# Editing a nanobody against a Capnocytophaga DUF2750 protein

The target is a DUF2750 domain-containing protein from Capnocytophaga.

Target sequence: MLQNSSTIDARYEHFISKVVQTQIIYTLEDKQGVAICGSNDFELDGEPVPVLLFWSDKVLANACKVEEWASYDVKEVPLNEFMENWCLGMYDDEVVSGIEFDANLFGREESPLQLLEDLIGEIKSTKATISFKQFKSVADMESYLSEIGDTLN

Starting nanobody, numbered sequentially along the chain: QVQLQESGGGLVQPGSSLRLSCAASGFTFWVYPMHWVRQAPGKGPEWVSSISGDGDTTNYATSVKGRFSISRDNPSKTLYLQMNSLRPEDSAVYYCARRNYYNSSDSVEALPYRGQGTQVTVSS

Predicted complex (target, then binder):
């Protein structure tokens, strides 16, 4: 079944709400690294932009263990580690996140900085408790993002 | 833009010590394990040492273990290599390095991000 944009956006919103609640994100990993695919939306110099894949639910991640990822394992990533390490690493290396992809690789592609902003917004609105190793607070992280976001747009 | 700049090399006698520094900018320093690599004239690059993003895990090549010490200061975005008991065979250009985030496991590719290097010469 083909996904439309409203379904993809609804699953994205669900991802944001769910991972702030559970504080766990799922990805697929093998010995050599995390599952990666090419962007469905964009190419750069004839190459799709790299996409790393994340899910709010272990069942959704398991459903994508097909073909080249059949031997991958589901890895849990704590939300604080996701925000301060994974998202910033993706930003630094110019890769994007693929959120709630189905087995046909349809889902929301999102920039790591926008993903962080959306997660911060949800943390604030739900008053979730989160502690960081590198930042003093959510506000400290927001200040950092504002500085680097100015260079993007 | 990723920038790495090594300094602290020089010409020294055997048995001397040197401390190398690497100033990092253009990326989120604490996210990345950092590495020292050296290359002597006419030889391939040799991995020397690594340190985890938080600084808690260090590794050393057998040839330098016990003599070299890697460290980092995340607030100042600086990587260090303390080299003690230097030998003529330690003479090389020393580079600090990191790899792409998404290609983080046992890849056979070289560490693609490195600086211009700093020359260490130990004359016998």
């Amino acid at each position: 079944m083909l996904q439309n944009s409203s379904t993809i956006d609804a699953r994205y919103e669900h991802f944001i709400s769910k991972v702030v609640q559970t504080q766990i994100i799922y990805t697929l990993e093998d010995k050599q690294g995390v599952a990666i695919c090419g962007s469905n939306d964009f190419e750069l110099d004839g190459e799709p932009v790299p996409v790393l894949l994340f899910w709010s639910d272990k069942v959704l991640a398991n459903a994508c263990k097909v073909e080249e990822w059949a031997s991958y394992d589901v890895k849990e990533v704590p939300l604080n580690e996701f925000m301060e390490n994974w998202c910033l690493g993706m930003y630094d290396d110019e890769v994007v996140s693929g959120i709630e992809f189905d087995a046909n690789l349809f889902g929301r592609e999102e920039s790591p900085l926008q993903l962080l902003e959306d997660l911060i917004g949800e943390i604030k609105s739900t008053k979730a408790t989160i502690s960081f190793k590198q930042f003093k607070s959510v506000a400290d992280m927001e200040s950092y993002l504002s500085e680097i976001g100015d260079t993007l747009n | 833009q990723v920038q790495l700049q090594e300094s602290g090399g020089g010409l020294v006698q055997p048995g001397s010590s040197l401390r190398l520094s690497c100033a990092a900018s253009g990326f989120t320093f604490w996210v990345y394990p950092m590495h020292w690599v050296r290359q002597a004239p006419g030889k391939g690059p040799e991995w020397v040492s690594s340190i985890s993003g938080d600084g808690d895990t260090t590794n050393y090549a057998t040839s330098v273990k016990g003599r070299f010490s890697i460290s980092r200061d995340n607030p100042s975005k600086t990587l260090y290599l303390q080299m003690n008991s230097l030998r003529p065979e330690d003479s090389a250009v020393y580079y600090c390095a990191r790899r792409n985030y998404y290609n983080s496991s046992d890849s056979v590719e070289a560490l693609p991000y490195r600086g211009q290097g700093t020359q260490v010469t130990v004359s016998s």

All structures and outcomes described here are computed predictions, and none comes from an experiment.

## CDR1 and CDR3 at the target's helical face

Trial 1 changes the binder's V to H at position 31, in CDR1, and D to E at position 106, in CDR3. The result is a predicted loss against the template, the best design so far. V31 rests against target N85, while D106 has no stable contact. The variant cannot be placed reliably, so its contacts offer no explanation.

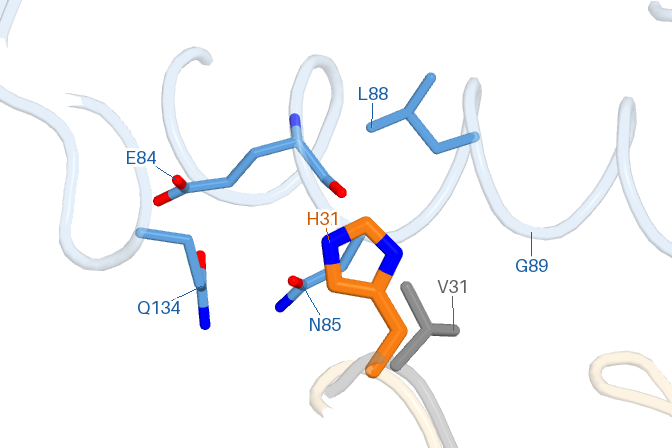
V to H at position 31 near target N85 and L88, with the old side chain gray, the new one orange and target residues blue. These views use one predicted model apiece and draw its polar contacts as dashes; the text counts only contacts that most of the models share.

Trial 2 changes Y to F at position 101 and S to G at position 105, both in CDR3. The calculation strongly favors the pair, and both edits enter the template. F101 keeps tyrosine's contacts with target W86 and G89 and its backbone hydrogen bond to D93, and adds target L52 and M90. Binder position 105 loses a glancing contact with target Q32, which binder S104 now lies against. Dropping the hydroxyl may let the ring settle among nonpolar side chains, though neither edit is tested alone.

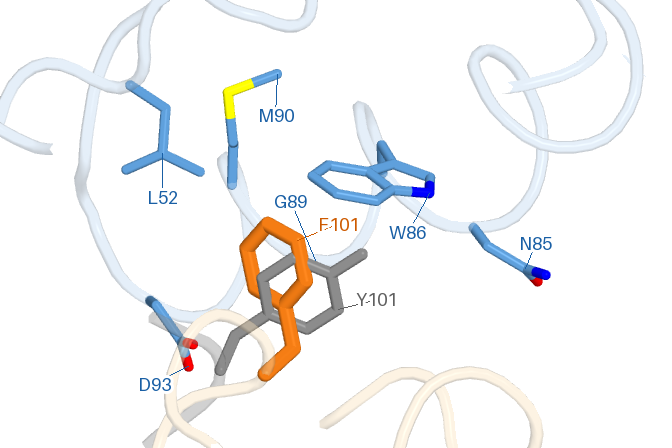
Y to F at position 101, with target L52, W86, G89, M90 and D93.

Trial 3 makes two CDR1 edits, W to N at position 30 and V to A at position 31. A large predicted loss follows. In the template, W30 hydrogen-bonds to target N85 and the E84 backbone, and leans on target Q134 and F135. The variant's placement is uncertain, but these smaller side chains plausibly cover too little of that surface.

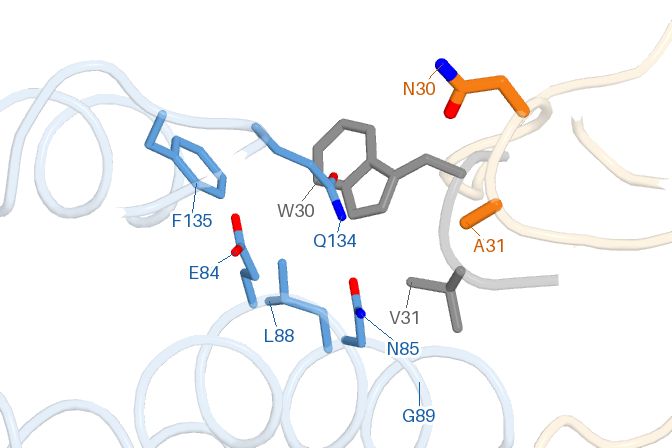
W to N at position 30 and V to A at position 31, with target E84, N85, Q134 and F135.

Trial 4 tries W to K at position 30 and V to T at position 31. This pair is strongly disfavored, and no dependable complex emerges. Threonine is close to valine in size, whereas lysine lacks tryptophan's broad ring, so position 30 is the likelier, though unproven, cause.

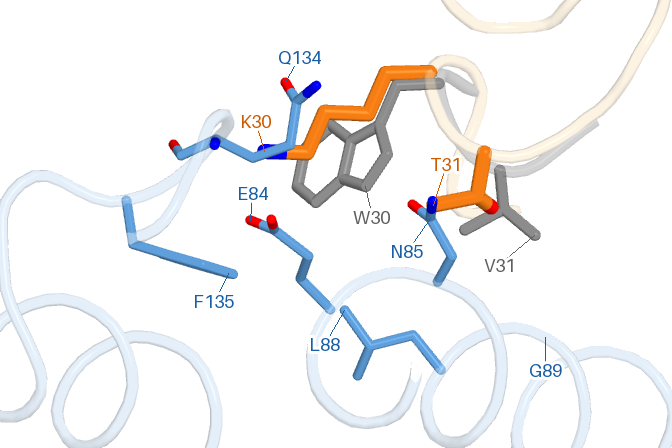
W to K at position 30 and V to T at position 31, overlaid on the template's pose beside target N85, Q134 and F135.

## The target's Q32 loop and the helical face

Trial 5 changes S to N at position 104 in CDR3. The prediction is essentially unchanged, so the template keeps serine. Both residues touch target Q32 and share a backbone-to-backbone hydrogen bond with it. Asparagine also reaches target G33, apparently too small an addition to matter.

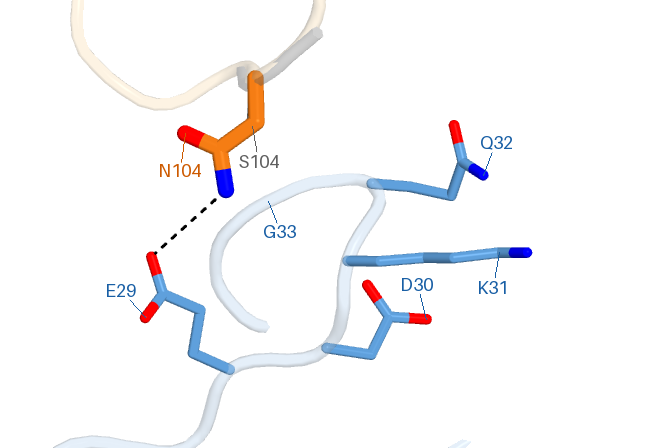
S to N at position 104, with target Q32 and G33.

Trial 6 combines V to I at position 31 with Y to H at position 32 in CDR1. The calculation disfavors it. I31 extends from target N85 to L88 and G89. However, Y32's hydrogen bonds to target D93 and the G89 backbone give way to an H32 bond to target D92. Binder W30 also loses its bond to target E84, and binder N100 and Y102 lose packing against target D93 and V34, respectively. These losses seem to outweigh isoleucine's extra reach.

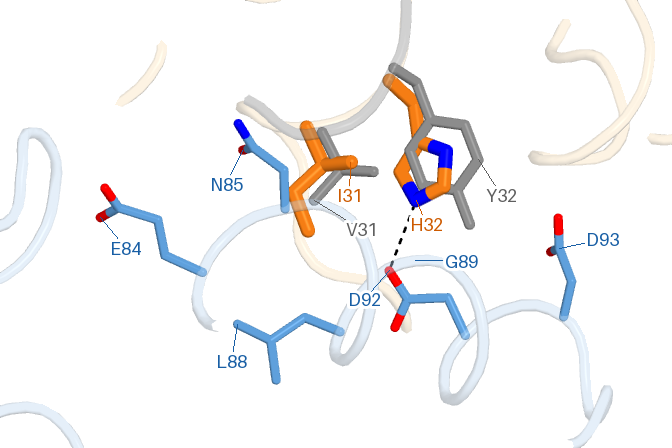
V to I at position 31 and Y to H at position 32, with target N85, L88, G89, D92 and D93.

Trial 7, F to R at position 101, gives a large predicted loss. Arginine keeps the backbone bond to target D93 and bonds to target N85, but gives up the ring's contacts with L52, W86, G89 and M90. Binder Y102 and S104 also lose contacts with the target loop. A charged, flexible side chain appears ill suited to this largely nonpolar patch.

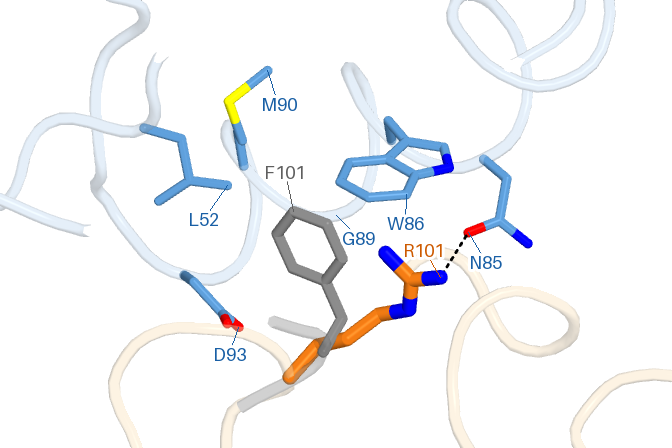
F to R at position 101, with target L52, N85, W86, M90 and D93.

Trial 8 pairs W to F at position 30 with Y to R at position 32, and is strongly disfavored. F30 still meets target Q134 and F135 but, lacking the indole NH, loses the bonds to E84 and N85. R32 trades tyrosine's packing and hydrogen bonds for a salt bridge to target D93, and binder N100 and S104 lose contacts too. Matching charges evidently does not make up the difference here.

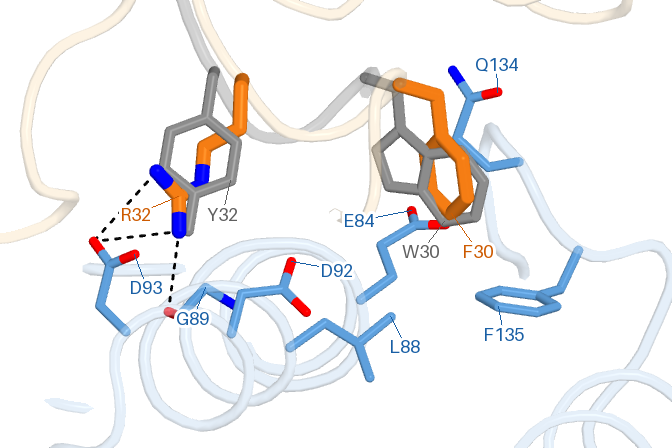
W to F at position 30 and Y to R at position 32, with target E84, G89, D93, Q134 and F135.

Trial 9 changes S to Y at position 104. This brings a predicted gain, and Y104 joins the template. The backbone bond to target Q32 survives, while the side chain spreads across target E29, K31, Q32, G33 and V34 and hydrogen-bonds to E29. A large ring with a polar tip probably covers this loop in a way serine and asparagine cannot.

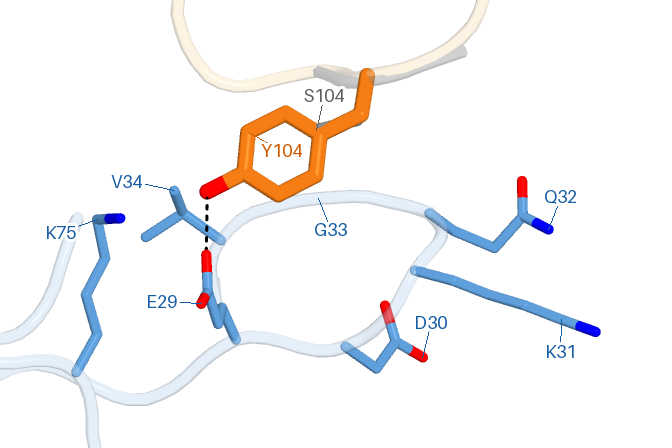
S to Y at position 104, with target E29, K31, Q32, G33 and V34.

## CDR3 and the patch around target L52

Trial 10 makes the edit F to P at position 101. The predicted loss is large, and the variant has no trustworthy placement. Proline lacks the aromatic ring that meets target L52 and W86. It also removes the backbone NH and restricts the loop, which could disturb the bond to target D93.

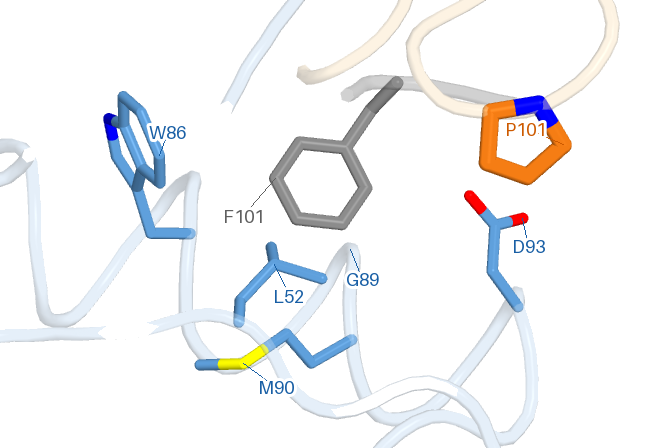
F to P at position 101, overlaid on the template's pose beside target L52, W86, M90 and D93.

Trial 11 changes F to S at position 101 and Y to W at position 102. The calculation strongly disfavors the combination. S101 adds a hydrogen bond to target D93 but loses L52, W86 and M90. W102 retains most of tyrosine's contacts, except packing against target V34, while binder W30, Y32 and N100 all shed contacts. Losing the ring at 101 is the likelier cause, given the arginine and proline results.

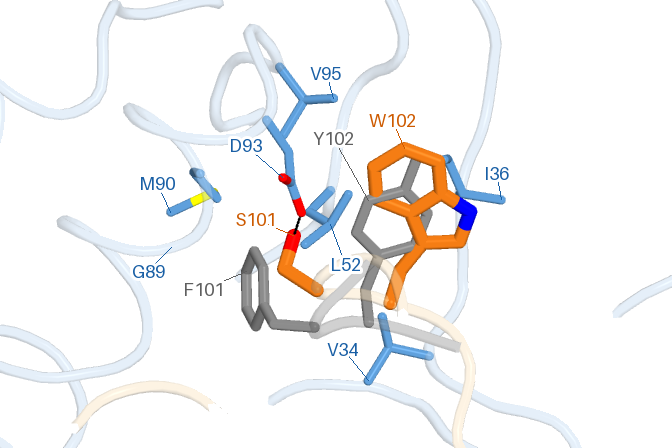
F to S at position 101 and Y to W at position 102, with target V34, I36, L52, M90 and D93.

Trial 12, Y to S at position 102, yields a predicted loss. Tyrosine lies against target V34, I36, L52, D93 and V95, whereas serine keeps only L52 and the backbone bond to V34. Other contacts shift both ways, including a new salt bridge from binder D54 to target K133 and the loss of binder F101's contact with target M90. Bulk at 102 seems to help cover this nonpolar surface.

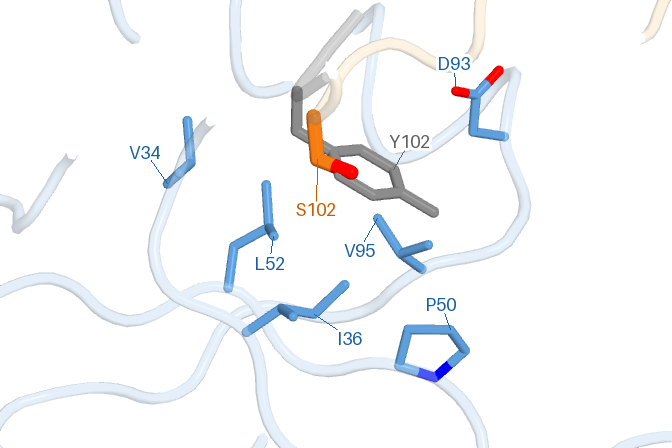
Y to S at position 102, with target V34, I36, L52 and V95.

## The rim and neighboring contacts

Trial 13 changes P to E at position 33, in CDR1, and N to D at position 103, in CDR3. The calculation favors the pair, and the template takes both. Position 33 has no stable target contact before or after. N103 brushes target Q32 and G33, and D103 only Q32. Binder W30 gains contact with target L88, but the contacts do not clearly explain the gain or assign it to either edit.

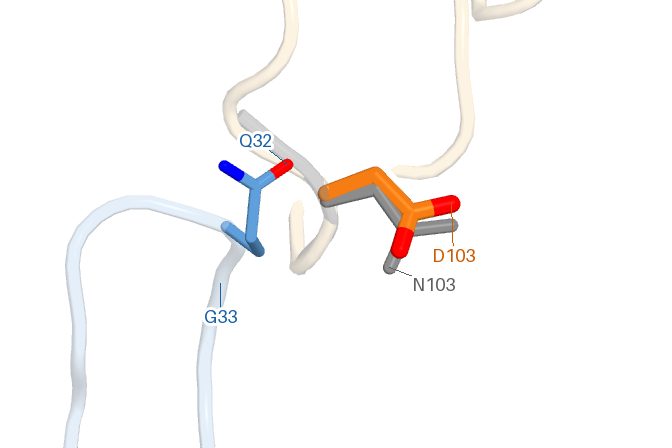
N to D at position 103, with target Q32 and G33.

Trial 14 tries F to K at position 101 and G to H at position 105. The outcome is a large predicted loss, with no reliable pose to inspect. G105 only grazes target Q32, while lysine replaces a well-packed ring with a charge. That echoes the arginine result, although histidine may contribute.

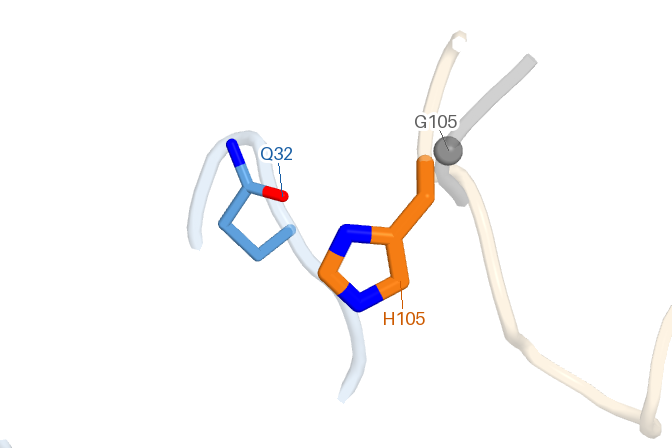
G to H at position 105, overlaid on the template's pose beside target Q32.

Trial 15 changes W to L at position 30 and, in CDR2, D to E at position 54. It is strongly disfavored. Leucine touches only target Q134, losing tryptophan's bonds to E84 and N85 and its contacts with L88, F135 and Y144. Either acid at binder position 54 merely skims the target, so the missing indole probably matters more.

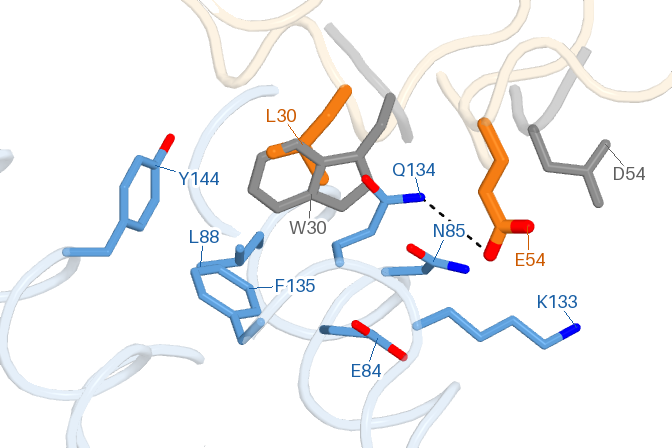
W to L at position 30 and D to E at position 54, with target E84, N85, K133, Q134, F135 and Y144.

## The whole interface

The best design is the template from trial 13, a large predicted gain over the start, with a confidently modelled interface. It carries E33, F101, D103, Y104 and G105.

Final sequence: QVQLQESGGGLVQPGSSLRLSCAASGFTFWVYEMHWVRQAPGKGPEWVSSISGDGDTTNYATSVKGRFSISRDNPSKTLYLQMNSLRPEDSAVYYCARRNFYDYGDSVEALPYRGQGTQVTVSS

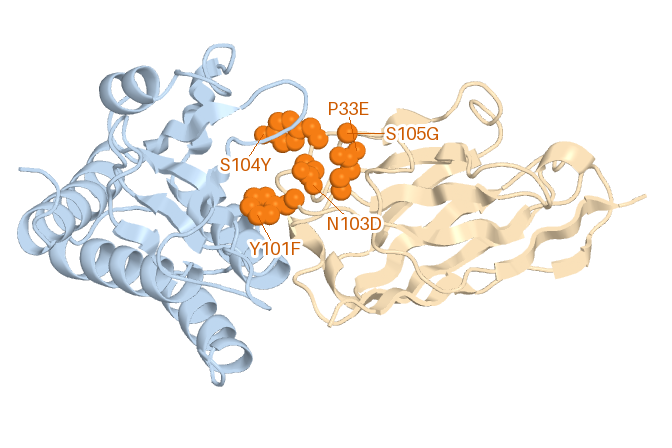
The final complex, with the target pale blue, the binder pale orange and side chains that differ from the start as orange spheres.

The predictions favor aromatic side chains in both CDR1 and CDR3. In CDR1, W30 and Y32 combine broad rings with hydrogen bonds to the target's helical face. In CDR3, F101 suits the nonpolar patch at target L52, W86 and M90, Y102 covers target I36 and V95, and Y104 spans the target's Q32 loop. Binder F27, T28, R98 and N100 engage target D92 or D93 but are never varied, and binder E33, D103 and G105 are favored only within paired edits.

The calculation argues against positive charge or proline at binder position 101 and a small side chain at 102. Every variant replacing binder W30 or Y32 is also disfavored, though always alongside another edit. Across these trials, no variant that trades an aromatic ring for a new hydrogen bond or salt bridge gives a predicted gain.